# Designing a minibinder against FeS assembly protein IscX

Target sequence: MSLKWVDVQEIAIQLAESHPEVNPLTVSFPKLRGLVMALPEFDDDPARSGEKVLEAIQTLWIEELD

Starting binder: SNLGGESEETIRILIEAIKKAYYRTRRRIKELEELVKEAKEAGDEELYEKYLRKYEFAKFKAQVRKNTLEKLYRALGEEEEIKKLDQ

Co-folded model of the target and the binder:
């Protein structure tokens, strides 16, 4: 499956699964961008990682916390 | 248009994804309210504390999503939609 920046819910799920030690409440946007781009299925233009997309991913990643 | 980095189309996609999660969490909060009440009435202190912590965290998560939705709606100039989030 090919992940694009707008697939924010699936990205959040995969980040929670692959990075359980990273705290989404405090992760920086530069680090968050890098983590998303390193996901095995991620395939989108790095320039399309605007602030609103990153905040949406972060917001949804918080849901995956227990 | 790519004004400010994200198009209106992108912002609406983000709103729909976060809104779905937000209302799911609101439903879970109502379920947790009942579980907290039932555990308290049963005198099960361990279960009561467990559900109370889950309830408070669910409220926190819902507030985070609401804050993000508010920012997105303001970016579209749709401040009336923000009031609907509490309904």
């Amino acid at each position: 499956m090919s992940l694009k920046w707008v697939d924010v819910q699936e990205i959040a799920i995969q980040l929670a699964e692959s990075h359980p030690e990273v705290n989404p409440l405090t992760v920086s946007f530069p680090k968050l961008r890098g983590l998303v781009m390193a996901l095995p299925e991620f395939d989108d233009d790095p320039a399309r990682s605007g602030e609103k997309v990153l905040e949406a991913i972060q917001t949804l990643w918080i849901e995956e916390l227990d | 248009s790519n004004l400010g980095g994200e198009s209106e189309e992108t912002i609406r996609i983000l709103i729909e994804a976060i809104k779905k999660a937000y209302y799911r969490t609101r439903r879970r909060i109502k379920e947790l309210e009942e579980l907290v009440k039932e555990a308290k009435e049963a005198g099960d202190e361990e279960l009561y504390e467990k559900y109370l912590r889950k309830y408070e965290f669910a409220k926190f998560k819902a507030q985070v999503r609401k804050n993000t939705l508010e920012k997105l709606y303001r970016a579209l100039g749709e401040e009336e939609e923000i009031k609907k989030l509490d309904q």

All structures and binding effects described here are computed rather than measured.

1. Would the binder bind better or worse after Ala75Gln? Worse, by prediction. Both side chains, on binder helix 2, only graze target Lys52, so the longer one adds little. Meanwhile binder Glu6 loses its salt bridge to that lysine and binder Lys61 stops packing against target Glu63, which may explain the drop.

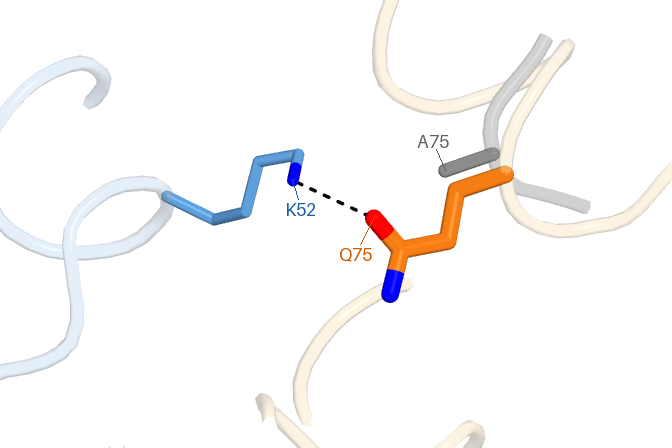
Ala75Gln beside target Lys52, with the old side chain gray, the new one orange and target residues blue. Here and below, any dashes link polar atoms that lie close in one sampled model; the discussion ignores those that don't recur across predictions.

2. Would ordering Ile11Val + Ile18Leu give us a better binder? Yes, a better one is predicted, and it becomes the parent sequence. On binder helix 1, the smaller Val11 keeps only faint contact with target Lys52. Position 18 still meets target Leu60 but trades Ala56 for Thr59. Leucine branches farther from the backbone and may fit this surface better, though this variant cannot separate the edits.

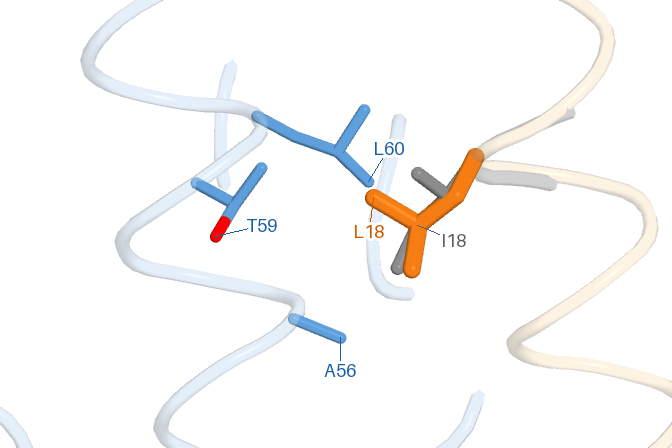
Ile18Leu with target Ala56, Thr59 and Leu60.

3. How does Leu14Val affect the favorability of binding? It goes down in the model. Leu14, on binder helix 1, nestles among target Val8, Lys52, Val53 and Ala56. Valine is still hydrophobic but one carbon shorter, and it scarcely reaches this patch, probably leaving it poorly filled.

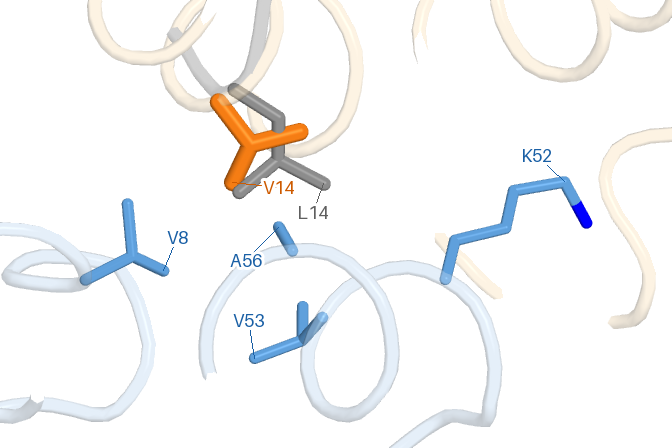
Leu14Val with target Val8, Lys52, Val53 and Ala56.

4. Can you tell me whether Lys61Arg improves affinity? No, predicted affinity drops sharply. On binder helix 2, either residue lies against target Ile62 and Glu63, but only lysine hydrogen-bonds to the target backbone at Glu63 and Leu65. The charge is unchanged, so arginine's broad, flat tip presumably has an unsuitable geometry.

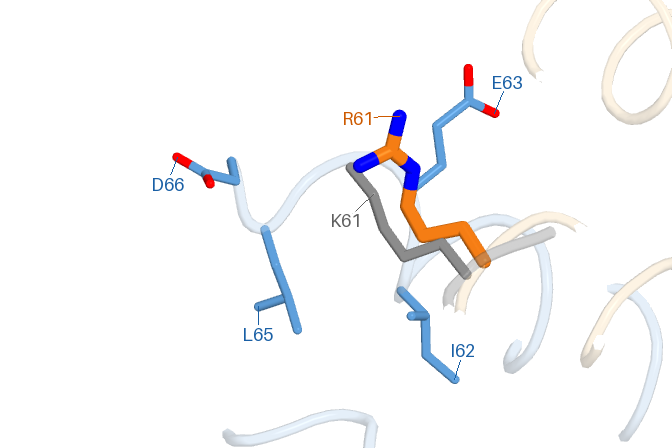
Lys61Arg with target Ile62, Glu63, Leu65 and Asp66.

5. Is binding better or worse after Phe60Ile? Much worse, the prediction says. The ring of Phe60, on binder helix 2, rests on Leu25 in a target loop, whereas isoleucine makes no lasting contact. Being hydrophobic seems insufficient without the ring's reach.

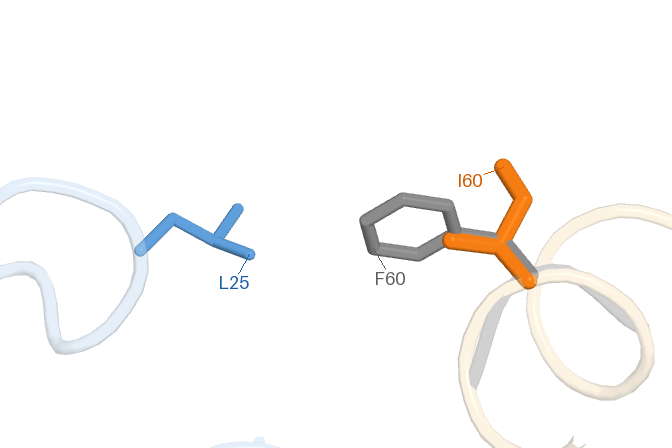
Phe60Ile with target Leu25.

6. Would ordering Ala17Pro get us a better binder? No, an equivalent one is expected, so the parent sequence stays. Alanine brushes target Val8 and Leu60; proline also brushes target Gln9, and binder Ile13 now meets target Val6. Proline often disrupts helices, yet binder helix 1 appears to tolerate it here.

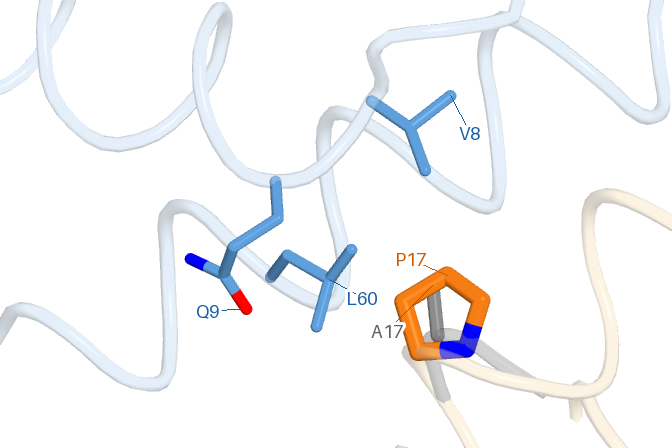
Ala17Pro with target Val8, Gln9 and Leu60.

7. What does Leu14Gln do to the favorability of binding? It falls steeply in the prediction. The variant cannot be placed reliably on the target, so its contacts are unknown. A polar amide is probably a poor substitute for leucine against the hydrocarbon of target Val8, Val53 and Ala56.

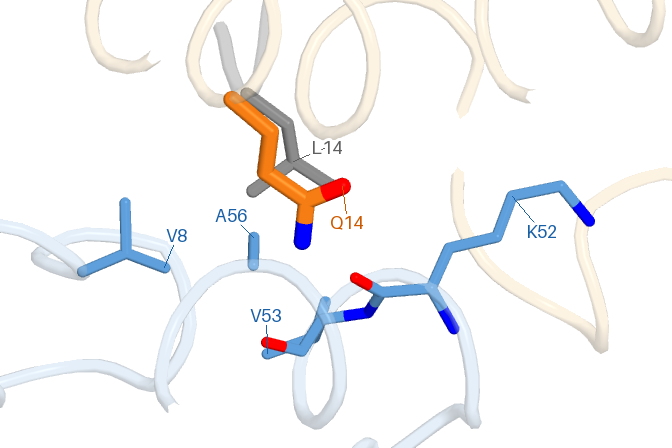
Leu14Gln laid onto the parent sequence's pose, with target Val8, Lys52, Val53 and Ala56.

8. Could you say whether Leu18Ile improves affinity? No, computed affinity drops. Position 18 shifts from target Thr59 back to Ala56, keeping Leu60, and binder Lys61 swaps its hydrogen bond to the backbone of target Glu63 for a salt bridge. Because binder Val11 remains, this reversal isolates a preference for leucine at 18.

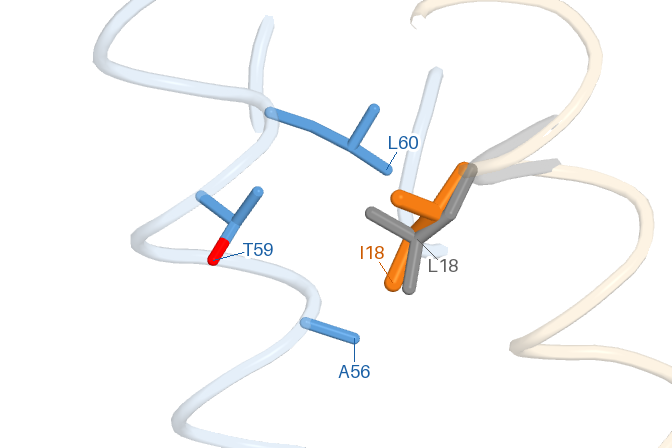
Leu18Ile with target Ala56, Thr59 and Leu60.

9. Would the binder do better or worse with Glu6Trp + Ala21Thr? Far worse, by prediction, and no dependable complex emerges. In the parent sequence, loop residue Glu6 hydrogen-bonds to the backbone of target Lys52 and Val53 and pairs with that lysine's charge, while binder Ala21 skims target Gln9 and Leu60. Losing the carboxylate is a plausible cause, but either edit could contribute.

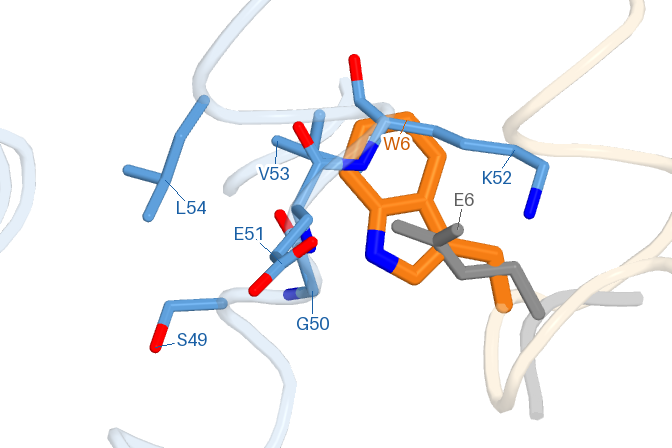
Glu6Trp laid onto the parent sequence's pose, with target Ser49 through Leu54.

10. Would Thr10Tyr + Lys71Tyr be a better binder to order? No, it is predicted to be much worse. The edits replace binder Thr10, which sits against target Val6, and binder Lys71, which forms a salt bridge with target Glu55. Added bulk or lost charge could be responsible, but the variant's placement is too uncertain to tell.

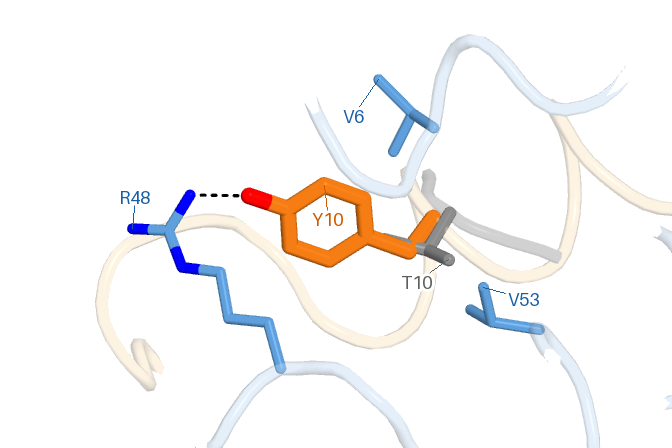
Thr10Tyr with target Val6, Arg48 and Val53.

11. How is the favorability of binding affected by Glu6Tyr? It is computed to fall a long way. Tyrosine finds hydrogen bonds to the target backbone at Arg48 and Gly50, but gives up those at Lys52 and Val53, along with the salt bridge. Binder Leu3 also loses its backbone hydrogen bond to target Lys52, and binder Leu14 its packing with target Ala56. The ring apparently cannot replace the acid.

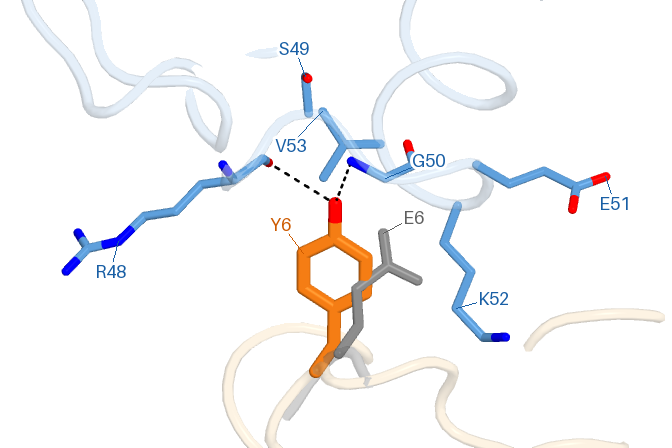
Glu6Tyr with target Arg48 through Val53.

12. Would you tell me whether Arg65Ser improves affinity? Yes, predicted affinity improves greatly, and this becomes the parent sequence. Arginine, on binder helix 2, lies against target Thr59 and forms a salt bridge with target Glu63; serine simply hydrogen-bonds to that glutamate. Binder Ala21 and Thr68 gain packing against target Glu63 and Thr59 respectively, suggesting that the smaller residue lets both helices settle closer.

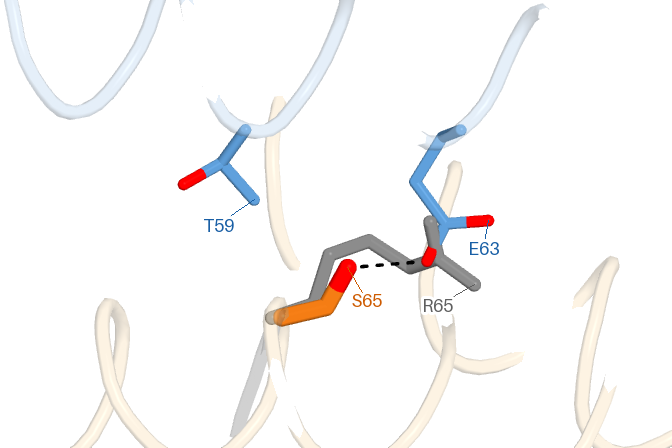
Arg65Ser with target Thr59 and Glu63.

13. Better or worse after Glu6Asn + Ala21Arg? Worse, according to the model. Arg21, on binder helix 1, reaches beyond alanine's contact with target Glu63 to Gln9 and Leu60, hydrogen-bonds to the target backbone and forms a salt bridge with target Glu64. Neutral Asn6, however, loses the binder glutamate's hydrogen bonds and salt bridge, which may outweigh those gains.

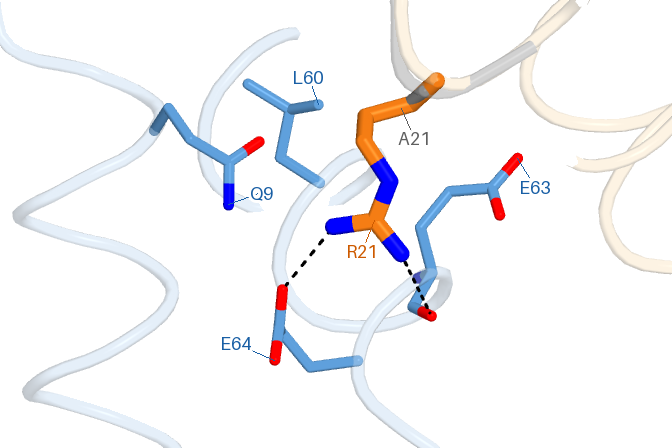
Ala21Arg with target Gln9, Leu60, Glu63 and Glu64.

14. Would ordering Thr25Arg improve on what we have? No, we should expect an equivalent binder. On binder helix 1, threonine's hydrogen bond to target Glu63 gives way to packing and a salt bridge, while binder Ser65 loses its bond to the same glutamate. Gain and loss may cancel, and the edit is not kept.

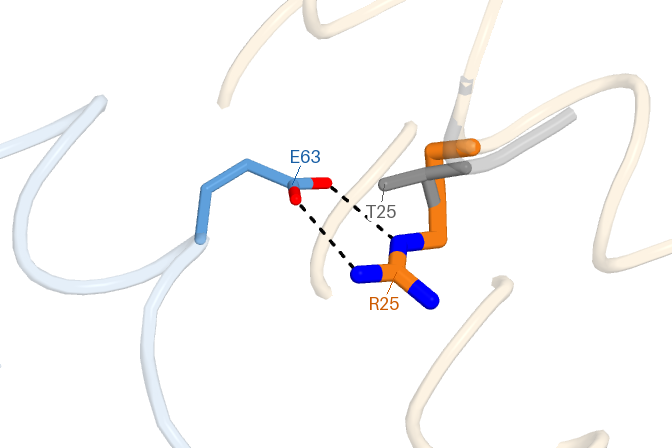
Thr25Arg with target Glu63.

15. What happens to the favorability of binding with Leu14Gln + Leu72Tyr? It is predicted to go down. Of leucine's partners, binder Gln14 keeps only target Val8. Tyr72, on binder helix 2, stays against target Lys52, bonds to its backbone and reaches target Ala56, but binder Leu3 and Glu6 lose hydrogen bonds. The drop fits the earlier cost of Leu14Gln alone.

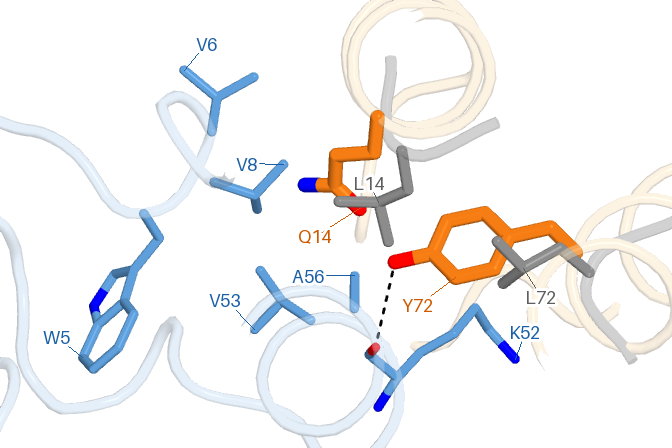
Leu14Gln + Leu72Tyr with target Trp5, Val6, Val8, Lys52, Val53 and Ala56.

16. Can anyone say whether Asn2Glu + Ala21Arg improves affinity? No, modelled affinity is steady, and the parent sequence stays. Binder loop position 2 goes from grazing target Lys52 to making a backbone hydrogen bond with it, and binder Arg21 again bonds to target Glu63 and Glu64. These contacts do not explain the lack of gain, but the result hints that Glu6Asn was the costly edit in variant 13.

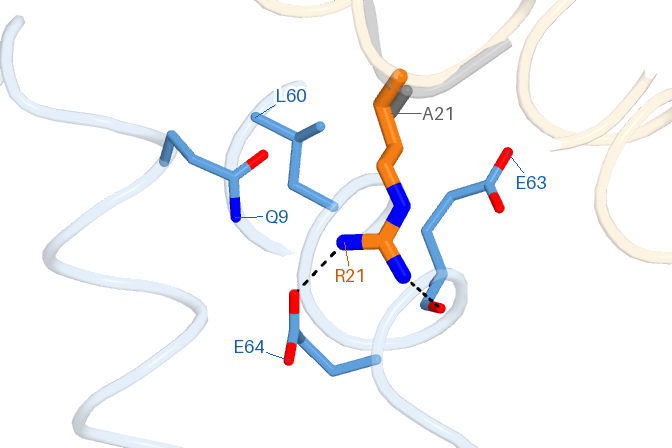
Ala21Arg with target Gln9, Leu60, Glu63 and Glu64.

17. Would binding be better or worse after Glu6Asp + Leu72Asp? Neither, it is predicted to be similar, and the edits are not kept. Binder Asp6 loses the salt bridge to target Lys52 but hydrogen-bonds along the target backbone from Gly50 to Val53. Binder Asp72 replaces leucine's packing against that lysine with a salt bridge, while sitting near the like charge of target Glu55. These effects may balance.

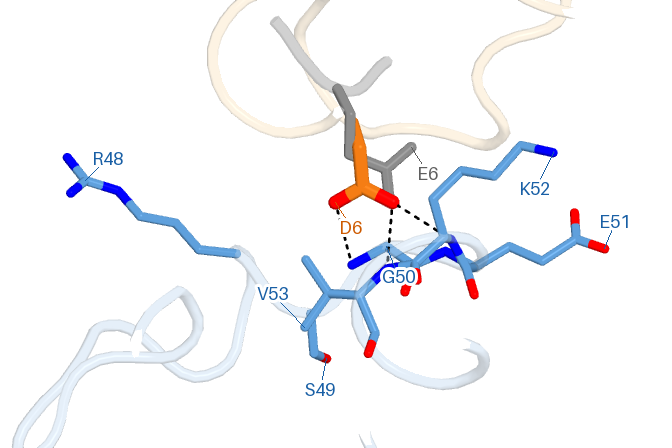
Glu6Asp with target Arg48 through Val53.

The best design is variant 12, which carries Ile11Val + Ile18Leu + Arg65Ser and is predicted to bind far better than the start, with a confidently modelled interface.

Its sequence: SNLGGESEETVRILIEALKKAYYRTRRRIKELEELVKEAKEAGDEELYEKYLRKYEFAKFKAQVSKNTLEKLYRALGEEEEIKKLDQ

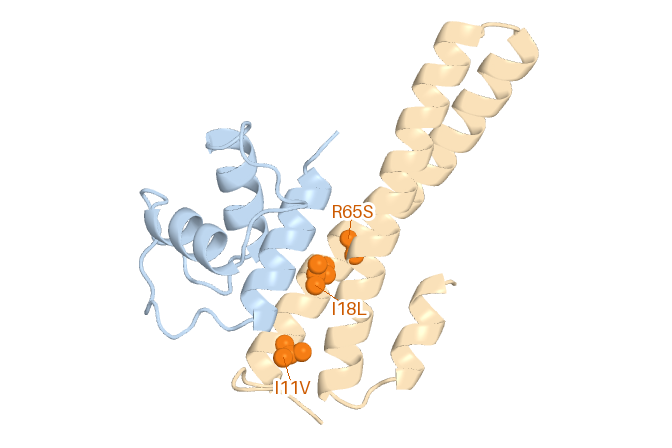
The final complex, with the target pale blue, the binder pale orange and side chains that differ from the start as orange spheres.

So what does IscX want from a binder? The predictions favor an acid at binder position 6, facing the backbone where the target helix begins at Glu51. Glutamate serves, as does aspartate when paired with Leu72Asp. They favor leucine at 14 for the patch around target Val8, Val53 and Ala56, leucine at 18 for target Thr59 and Leu60, and phenylalanine at 60 for target Leu25. Around target Glu63, they favor lysine at binder position 61 and a small serine at 65. Binder Lys71 pairs with target Glu55, though it is never tested alone.

The predictions argue against aromatic or neutral residues at binder position 6, shorter or polar ones at 14, isoleucine at 18 or 60, arginine at 61 or 65, and glutamine at 75. Added salt bridges from 21 or 25 bring no evident gain, so fit appears to matter more than extra charge pairs.